The target is hypoxanthine phosphoribosyltransferase from Aureispira.

Target sequence: MITCKDKQFELFLTSEAIQTRLKEMCAQVNVDYAGKKPIFLGILNGVFRVASDVFKYVELDCEVSFVKLKSYVGTESSGALTTLLGLDVDLTDRHVILLEDIVDTGRTLHKFLPELDKMNPASVAILTLLNKPDAMQHEIPMQYIGFKVPNNFLIGYGLDYDGWGRQHNAIYTIVEG

Starting minibinder sequence: MDEFRELYRLLREEGPDEERARELFRRVAERALEMARRGEVGLSEEELRALVERGLRAPSPAEMFVAFVEIYLAVRR

This is the structural model for those sequences.
Amino acid sequence: MITCKDKQFELFLTSEAIQTRLKEMCAQVNVDYAGKKPIFLGILNGVFRVASDVFKYVELDCEVSFVKLKSYVGTESSGALTTLLGLDVDLTDRHVILLEDIVDTGRTLHKFLPELDKMNPASVAILTLLNKPDAMQHEIPMQYIGFKVPNNFLIGYGLDYDGWGRQHNAIYTIVEG
Amino acid sequence: MDEFRELYRLLREEGPDEERARELFRRVAERALEMARRGEVGLSEEELRALVERGLRAPSPAEMFVAFVEIYLAVRR
Repeated sequence: MITCKDKQFELFLTSEAIQTRLKEMCAQVNVDYAGKKPIFLGILNGVFRVASDVFKYVELDCEVSFVKLKSYVGTESSGALTTLLGLDVDLTDRHVILLEDIVDTGRTLHKFLPELDKMNPASVAILTLLNKPDAMQHEIPMQYIGFKVPNNFLIGYGLDYDGWGRQHNAIYTIVEG
Repeated sequence: MDEFRELYRLLREEGPDEERARELFRRVAERALEMARRGEVGLSEEELRALVERGLRAPSPAEMFVAFVEIYLAVRR
């Protein structure tokens, strides 16, 4: 039981379970992408914990970059993908693996995936530590899902409550009441 | 449901009793499969059997927890 601001949270997923599941998913990634030299794209902000630990277990010759998918730069004509990514990497014929800490509604990925497809990658896969299946508003194929979790409010391991709680090595769920 | 909650509590402890956890997991697995035959679990039978096999063969409590927690969350919903 921990307190964050005005709410209490109880241990939901232990640090050991998180690391075990990440290692397991990365073992499968190592098999699936052997010789393919994938590029991993971490979707900021909370993914920093997942991204840091994933590369303890990935054993591939690969590239790593990050993208921040904020609100749009004014209008839909802004070329938002290139501007937001800051990428100088040509994704043509690359095997792309998106890293997420949590996919809840799928709205961010729903907007981003078509933009990524315009870059003509060889493949696009999604690895997320958490997914809230009951919160999904879009059909998003995700090839590596760590844990399917209830639609509860979560903190820790990069997840926050108004900026607080990201520092914990485990994931905690809100205690209602 | 008491066995599910007991196993959830046990596997969140540091250094959980592995023999007790395995005993509880076997009971949980049997009950989850029975509930799935009645349509009371939010996983397909194929998904559930895969999780059960994974947990039964888990070499550590942490690996057992990975399998168990998905079962537990599915049974609760």

All structures and binding effects described here are computed, and it would take experiments to confirm them.

## Candidate 1: F65M and V66A

Predicted binding to the target is reduced after F65M and V66A. Both positions lie in the binder's helix 4, where F65 rests against the target's L13, T14 and A17, and V66 against its A17, T20, R21 and F147. The variant cannot be placed with confidence, so its new contacts are unknown. Trading a rigid ring for a flexible chain while shortening its neighbour plausibly removes too much hydrophobic support, though the two effects cannot be separated.

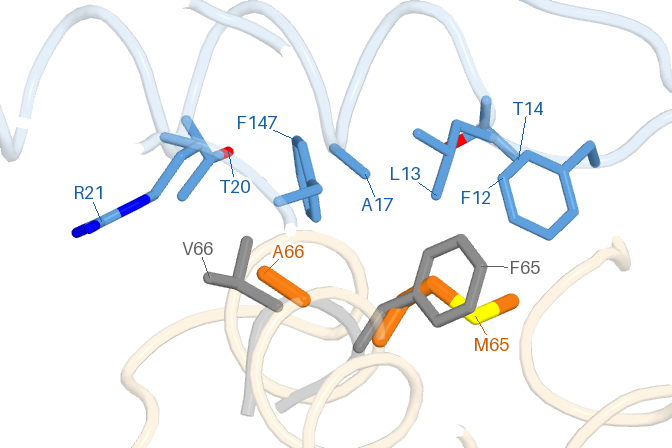
F65M and V66A overlaid on the parent's pose near target L13, T14, A17, T20, R21 and F147, with old side chains gray, new ones orange and target residues blue. In every panel, a dashed line is a polar contact in that particular model; the discussion ignores those that don't recur across predictions.

## Candidate 2: Y8L

The Y8L variant's modelled engagement with the target likely fades. In the parent, Y8 reaches from helix 1 to hydrogen bond with the backbone of target F12, in a strand. Leucine has neither the reach nor a polar group to do that, which may be why no reliable pose emerges.

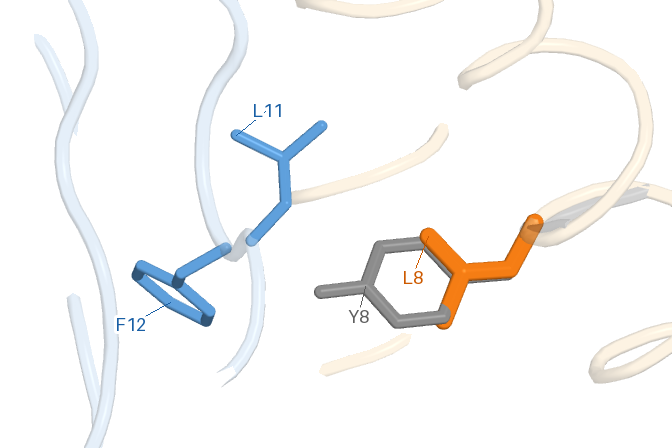
Y8L overlaid on the parent's pose beside target L11 and F12.

## Candidate 3: R54L and E70F

Relative to the parent, R54L and E70F weaken the predicted association. R54, in helix 3, forms a salt bridge with target E24 while lying close to the like charge of target R21. E70, in helix 4, only grazes target K148. Leucine would remove the repulsion but also the salt bridge, and phenylalanine puts a bulky ring where an acid sat near a lysine. The variant's placement is uncertain, and either substitution could be responsible.

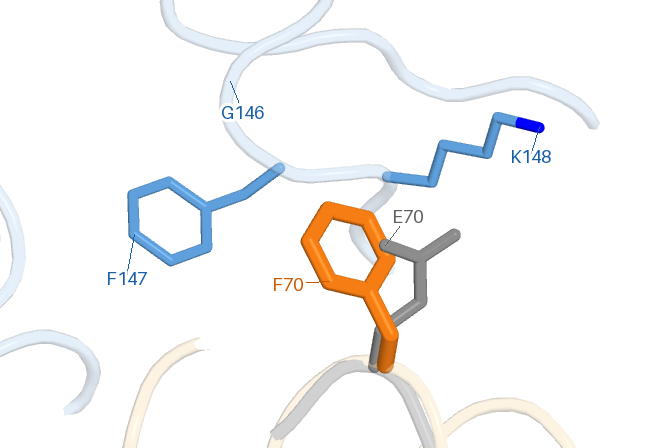
E70F overlaid on the parent's pose near target G146, F147 and K148.

## Candidate 4: V66L

Computed binding drops after V66L. The parent's valine nestles among target A17, T20, R21 and F147, and the leucine variant finds no convincing pose. Leucine is just as apolar but longer and differently branched, so I suspect this spot is particular about shape.

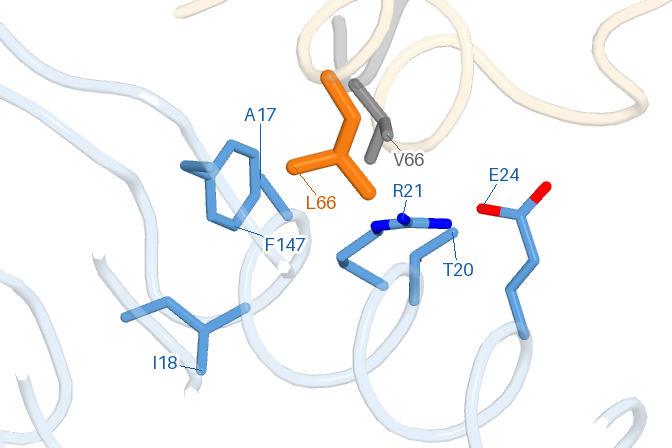
V66L overlaid on the parent's pose among target A17, T20, R21 and F147.

## Candidate 5: E63W

The E63W variant is expected to engage the target less well. E63, in helix 4, lies against target T20, on a helix that also carries the charged R21 and E24. A large indole may be hard to accommodate on this polar surface, although without a trustworthy pose that remains a guess.

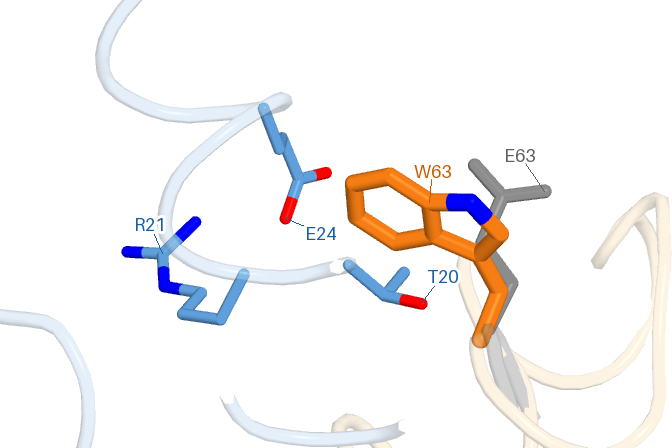
E63W overlaid on the parent's pose near target T20, R21 and E24.

## Candidate 6: L73F

Relative to the parent, L73F greatly strengthens the predicted association. L73, near the end of helix 4, touches target F12 and P150. Phenylalanine keeps both and adds the target's L13 and V149. These residues form an apolar patch where a strand meets a loop, and the broader ring appears to cover it more fully. This candidate becomes the parent.

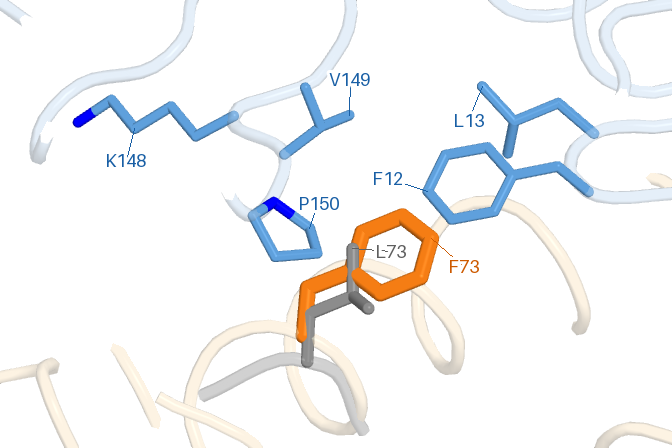
L73F beside target F12, L13, V149 and P150.

## Candidate 7: Y8H

Predicted binding falls sharply after Y8H. Histidine still hydrogen bonds to the backbone of target F12, just as tyrosine does, so the contacts do not explain the loss. The bond alone seems insufficient, and tyrosine's length or ring shape may matter too.

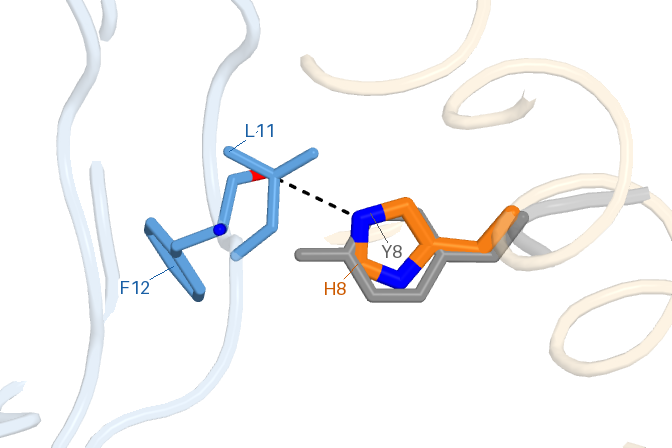
Y8H beside target L11 and F12.

## Candidate 8: E63I

The E63I variant's modelled engagement fades markedly. Glutamate lies against target T20, whereas isoleucine only brushes it. Taken with the tryptophan result, this suggests that the position suits a flexible, polar side chain better than a hydrophobic one, whether large or moderate in size.

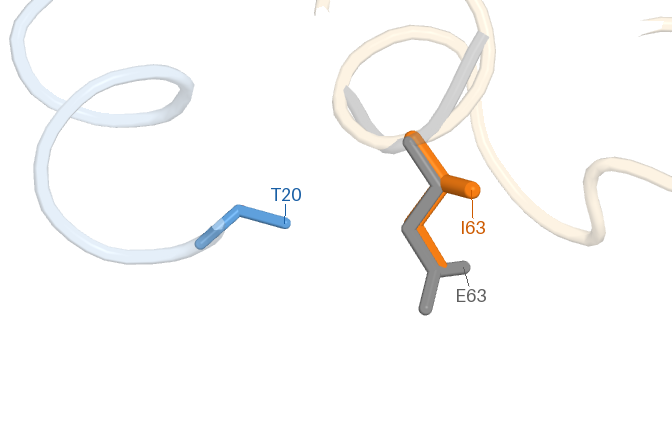
E63I beside target T20.

## Candidate 9: E63F and F65M

Relative to the parent, E63F and F65M greatly weaken the computed association. The parent's E63 meets target T20 and its F65 covers target L13, T14 and A17, but the variant has no dependable pose to compare. The result fits the earlier hydrophobic replacements at 63 and the earlier pair containing F65M, without revealing which substitution costs more.

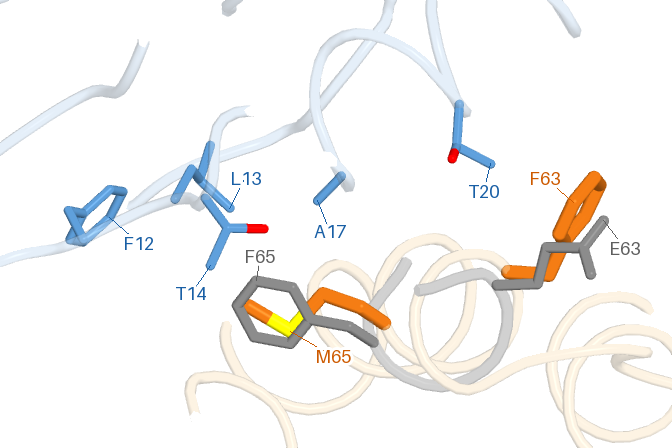
E63F and F65M near target L13, T14, A17 and T20.

## Candidate 10: E70Q

Predicted binding improves after E70Q. Glutamate makes only glancing contact with target K148, and glutamine makes similarly light contact with target R21, G146 and F147. Meanwhile, the binder's F73 loses its contact with target L13. These changes do not readily account for the gain, though a neutral amide, able to donate as well as accept hydrogen bonds, may sit more comfortably beside this loop. The new parent carries both L73F and E70Q.

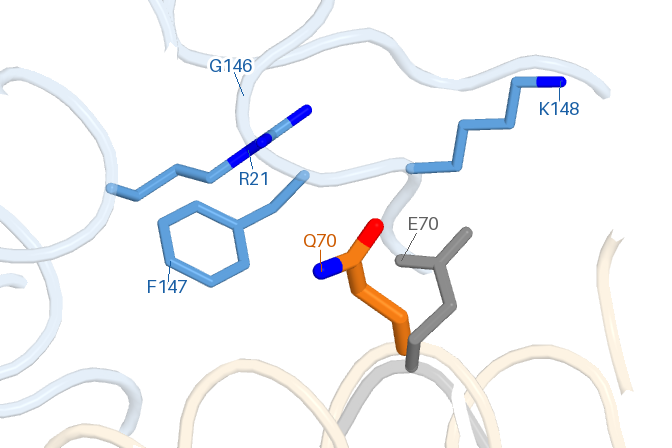
E70Q near target R21, G146, F147 and K148.

## Candidate 11: Y8M and F65Y

The variant with Y8M and F65Y is expected to engage the target far less well. Methionine gives up the hydrogen bond to the target's F12 backbone and makes no lasting contact. At 65, tyrosine keeps target A17 but exchanges L13 for T14.

Elsewhere, binder R12 loses its hydrogen bond to the target's L11 backbone, and binder E63 leaves target T20 and approaches the like-charged E24. Binder E47 gains a salt bridge to target K148 and binder Q70 settles against target F147, but these apparently cannot make up for losing both backbone bonds from helix 1.

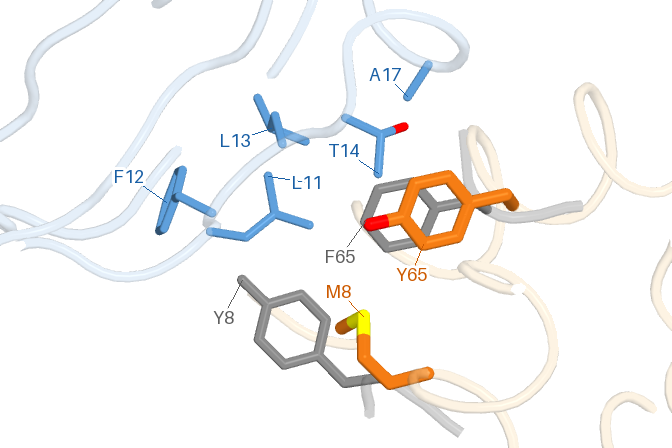
Y8M and F65Y near target L11, F12, L13, T14 and A17.

## Candidate 12: F65Y and V66A

Relative to the parent, F65Y and V66A weaken the predicted association considerably. Y65 keeps target L13 and A17, adds T14, and hydrogen bonds to the target's F12 backbone. Binder Y8 loses its own bond to that residue, so one bond merely replaces another. Alanine at 66 retains only target T20, giving up A17, R21 and F147. Both the lost packing and the displaced bond are plausible causes.

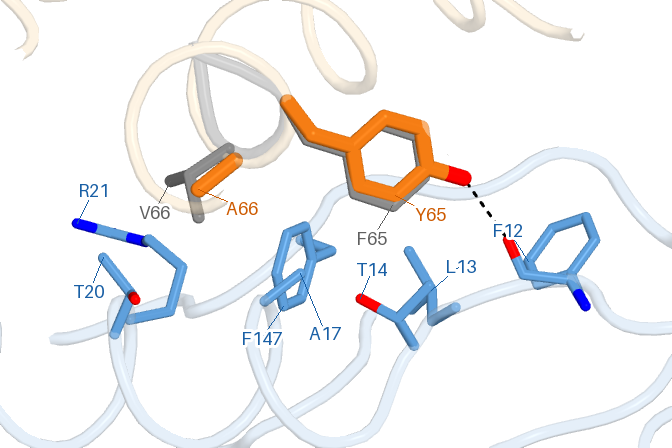
F65Y and V66A among target F12, L13, T14, A17, T20, R21 and F147.

## Candidate 13: M64L

Computed binding is essentially unchanged after M64L. Although position 64 is in helix 4, neither methionine nor leucine makes sustained contact with the target, so a conservative swap would be expected to matter little. Binder F73 regains target L13, with no clear benefit, and the parent keeps M64.

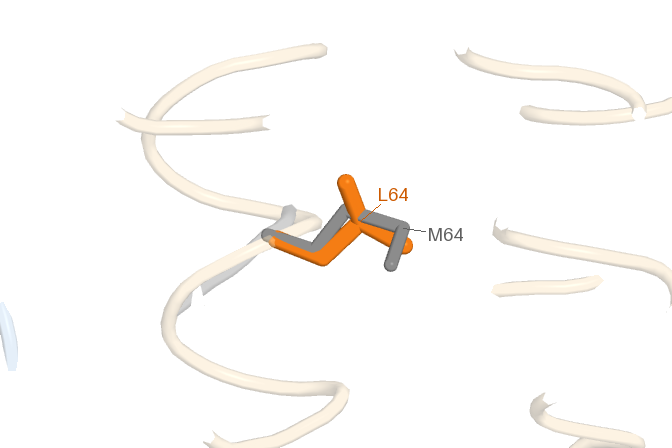
M64L, with no target residue close enough to be drawn.

## Candidate 14: L51W and V69A

With L51W and V69A, modelled engagement with the target likely intensifies. L51, in helix 3, has no persistent target contact, whereas tryptophan reaches target R21, whose long side chain and flat, charged tip are good partners for an indole. In helix 4, V69 touches target L13 and F147, and alanine keeps only F147.

Binder Q70 now lies against target F147 and hydrogen bonds to the target's G146 backbone, while binder E47 forms a salt bridge with target K148. Perhaps the smaller residue lets helix 4 settle toward this loop while the tryptophan extends the interface, but neither is tested alone. Both are carried into the new parent.

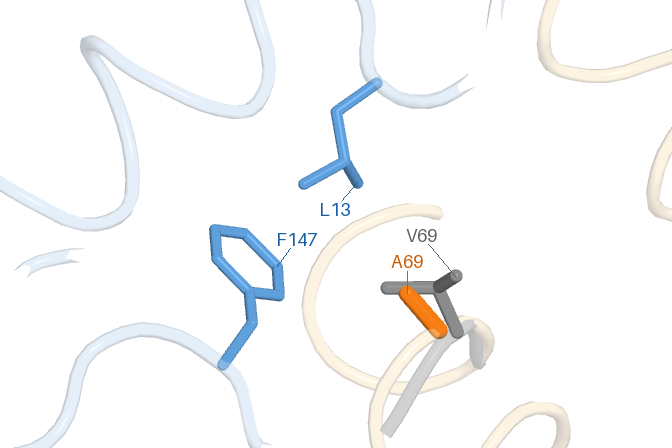
V69A beside target L13 and F147.

## Candidate 15: L11Y and R12Y

Relative to the parent, L11Y and R12Y in the binder's helix 1 sharply weaken the predicted association. Position 11 stays peripheral, skimming target T14 as leucine and both T14 and A17 as tyrosine. At 12, tyrosine keeps arginine's packing against target L11 and T14, but its hydrogen bond goes to the target's F12 backbone instead of L11.

Binder Y8 again loses its bond to target F12, and binder F65 loses target L13 and T14. Binder L43 and Q70 pick up contacts with target K148, including a backbone hydrogen bond from Q70, but these seem a poor exchange for the disturbance along the strand.

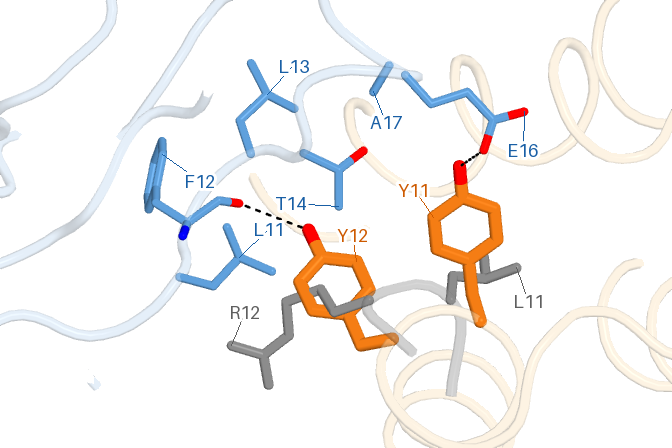
Binder L11Y and R12Y near target L11, F12, L13, T14 and A17.

## Candidate 16: Y8W and Q70W

Predicted binding is greatly reduced after Y8W and Q70W. The binder adopts a different pose, in which W8 lies against target E10, F12 and T173 without tyrosine's backbone hydrogen bond. W70 gives up glutamine's contacts with target G146 and F147, instead touching P133, D134, K148, V149 and P150 and hydrogen bonding to the K148 backbone. The large rings may not fit the parent's arrangement, and their extensive contacts belong to a less favorable one.

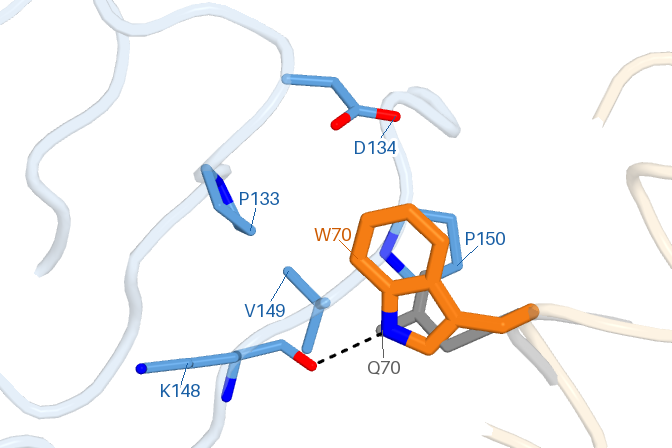
Q70W near target P133, D134, K148, V149 and P150, with the parent overlaid on the new pose.

## The resulting design

The best design is candidate 14, which carries L51W, V69A, E70Q and L73F. It has a confidently modelled interface and is predicted to bind far better than the starting minibinder.

Final sequence: MDEFRELYRLLREEGPDEERARELFRRVAERALEMARRGEVGLSEEELRAWVERGLRAPSPAEMFVAFAQIYFAVRR

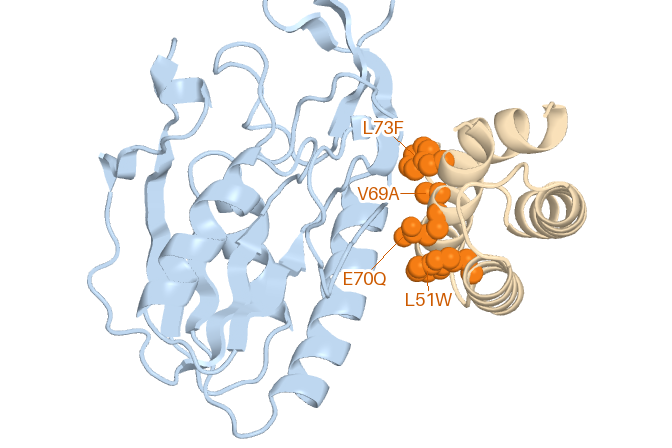
The whole final complex, with the target pale blue, the binder pale orange and side chains that differ from the start as orange spheres.

## What the target wants

The predictions favor a binder whose helix 4 lays well-fitted apolar side chains across the target. Phenylalanine at 73, covering target F12, L13, V149 and P150, gives the clearest single gain. Phenylalanine at 65 and a compact valine at 66 continue that surface toward target A17, T20 and F147. Leucine at 66 fares worse, and so does every pair that changes 65.

Around this core, the predictions favor polar partners. Binder Y8 and R12 hydrogen bond to the target's strand backbone at F12 and L11, and no candidate replacing either holds up. Glutamine suits position 70 beside the target's G146 loop, and glutamate suits 63 beside target T20. From helix 3, E47 and R54 pair with target K148 and E24, while W51 against target R21 is favored in combination with a small alanine at 69.

The things to avoid are hydrophobic residues at 63, new tyrosines that displace Y8 from the target's F12 backbone, and added bulk that gathers contacts at the expense of the pose.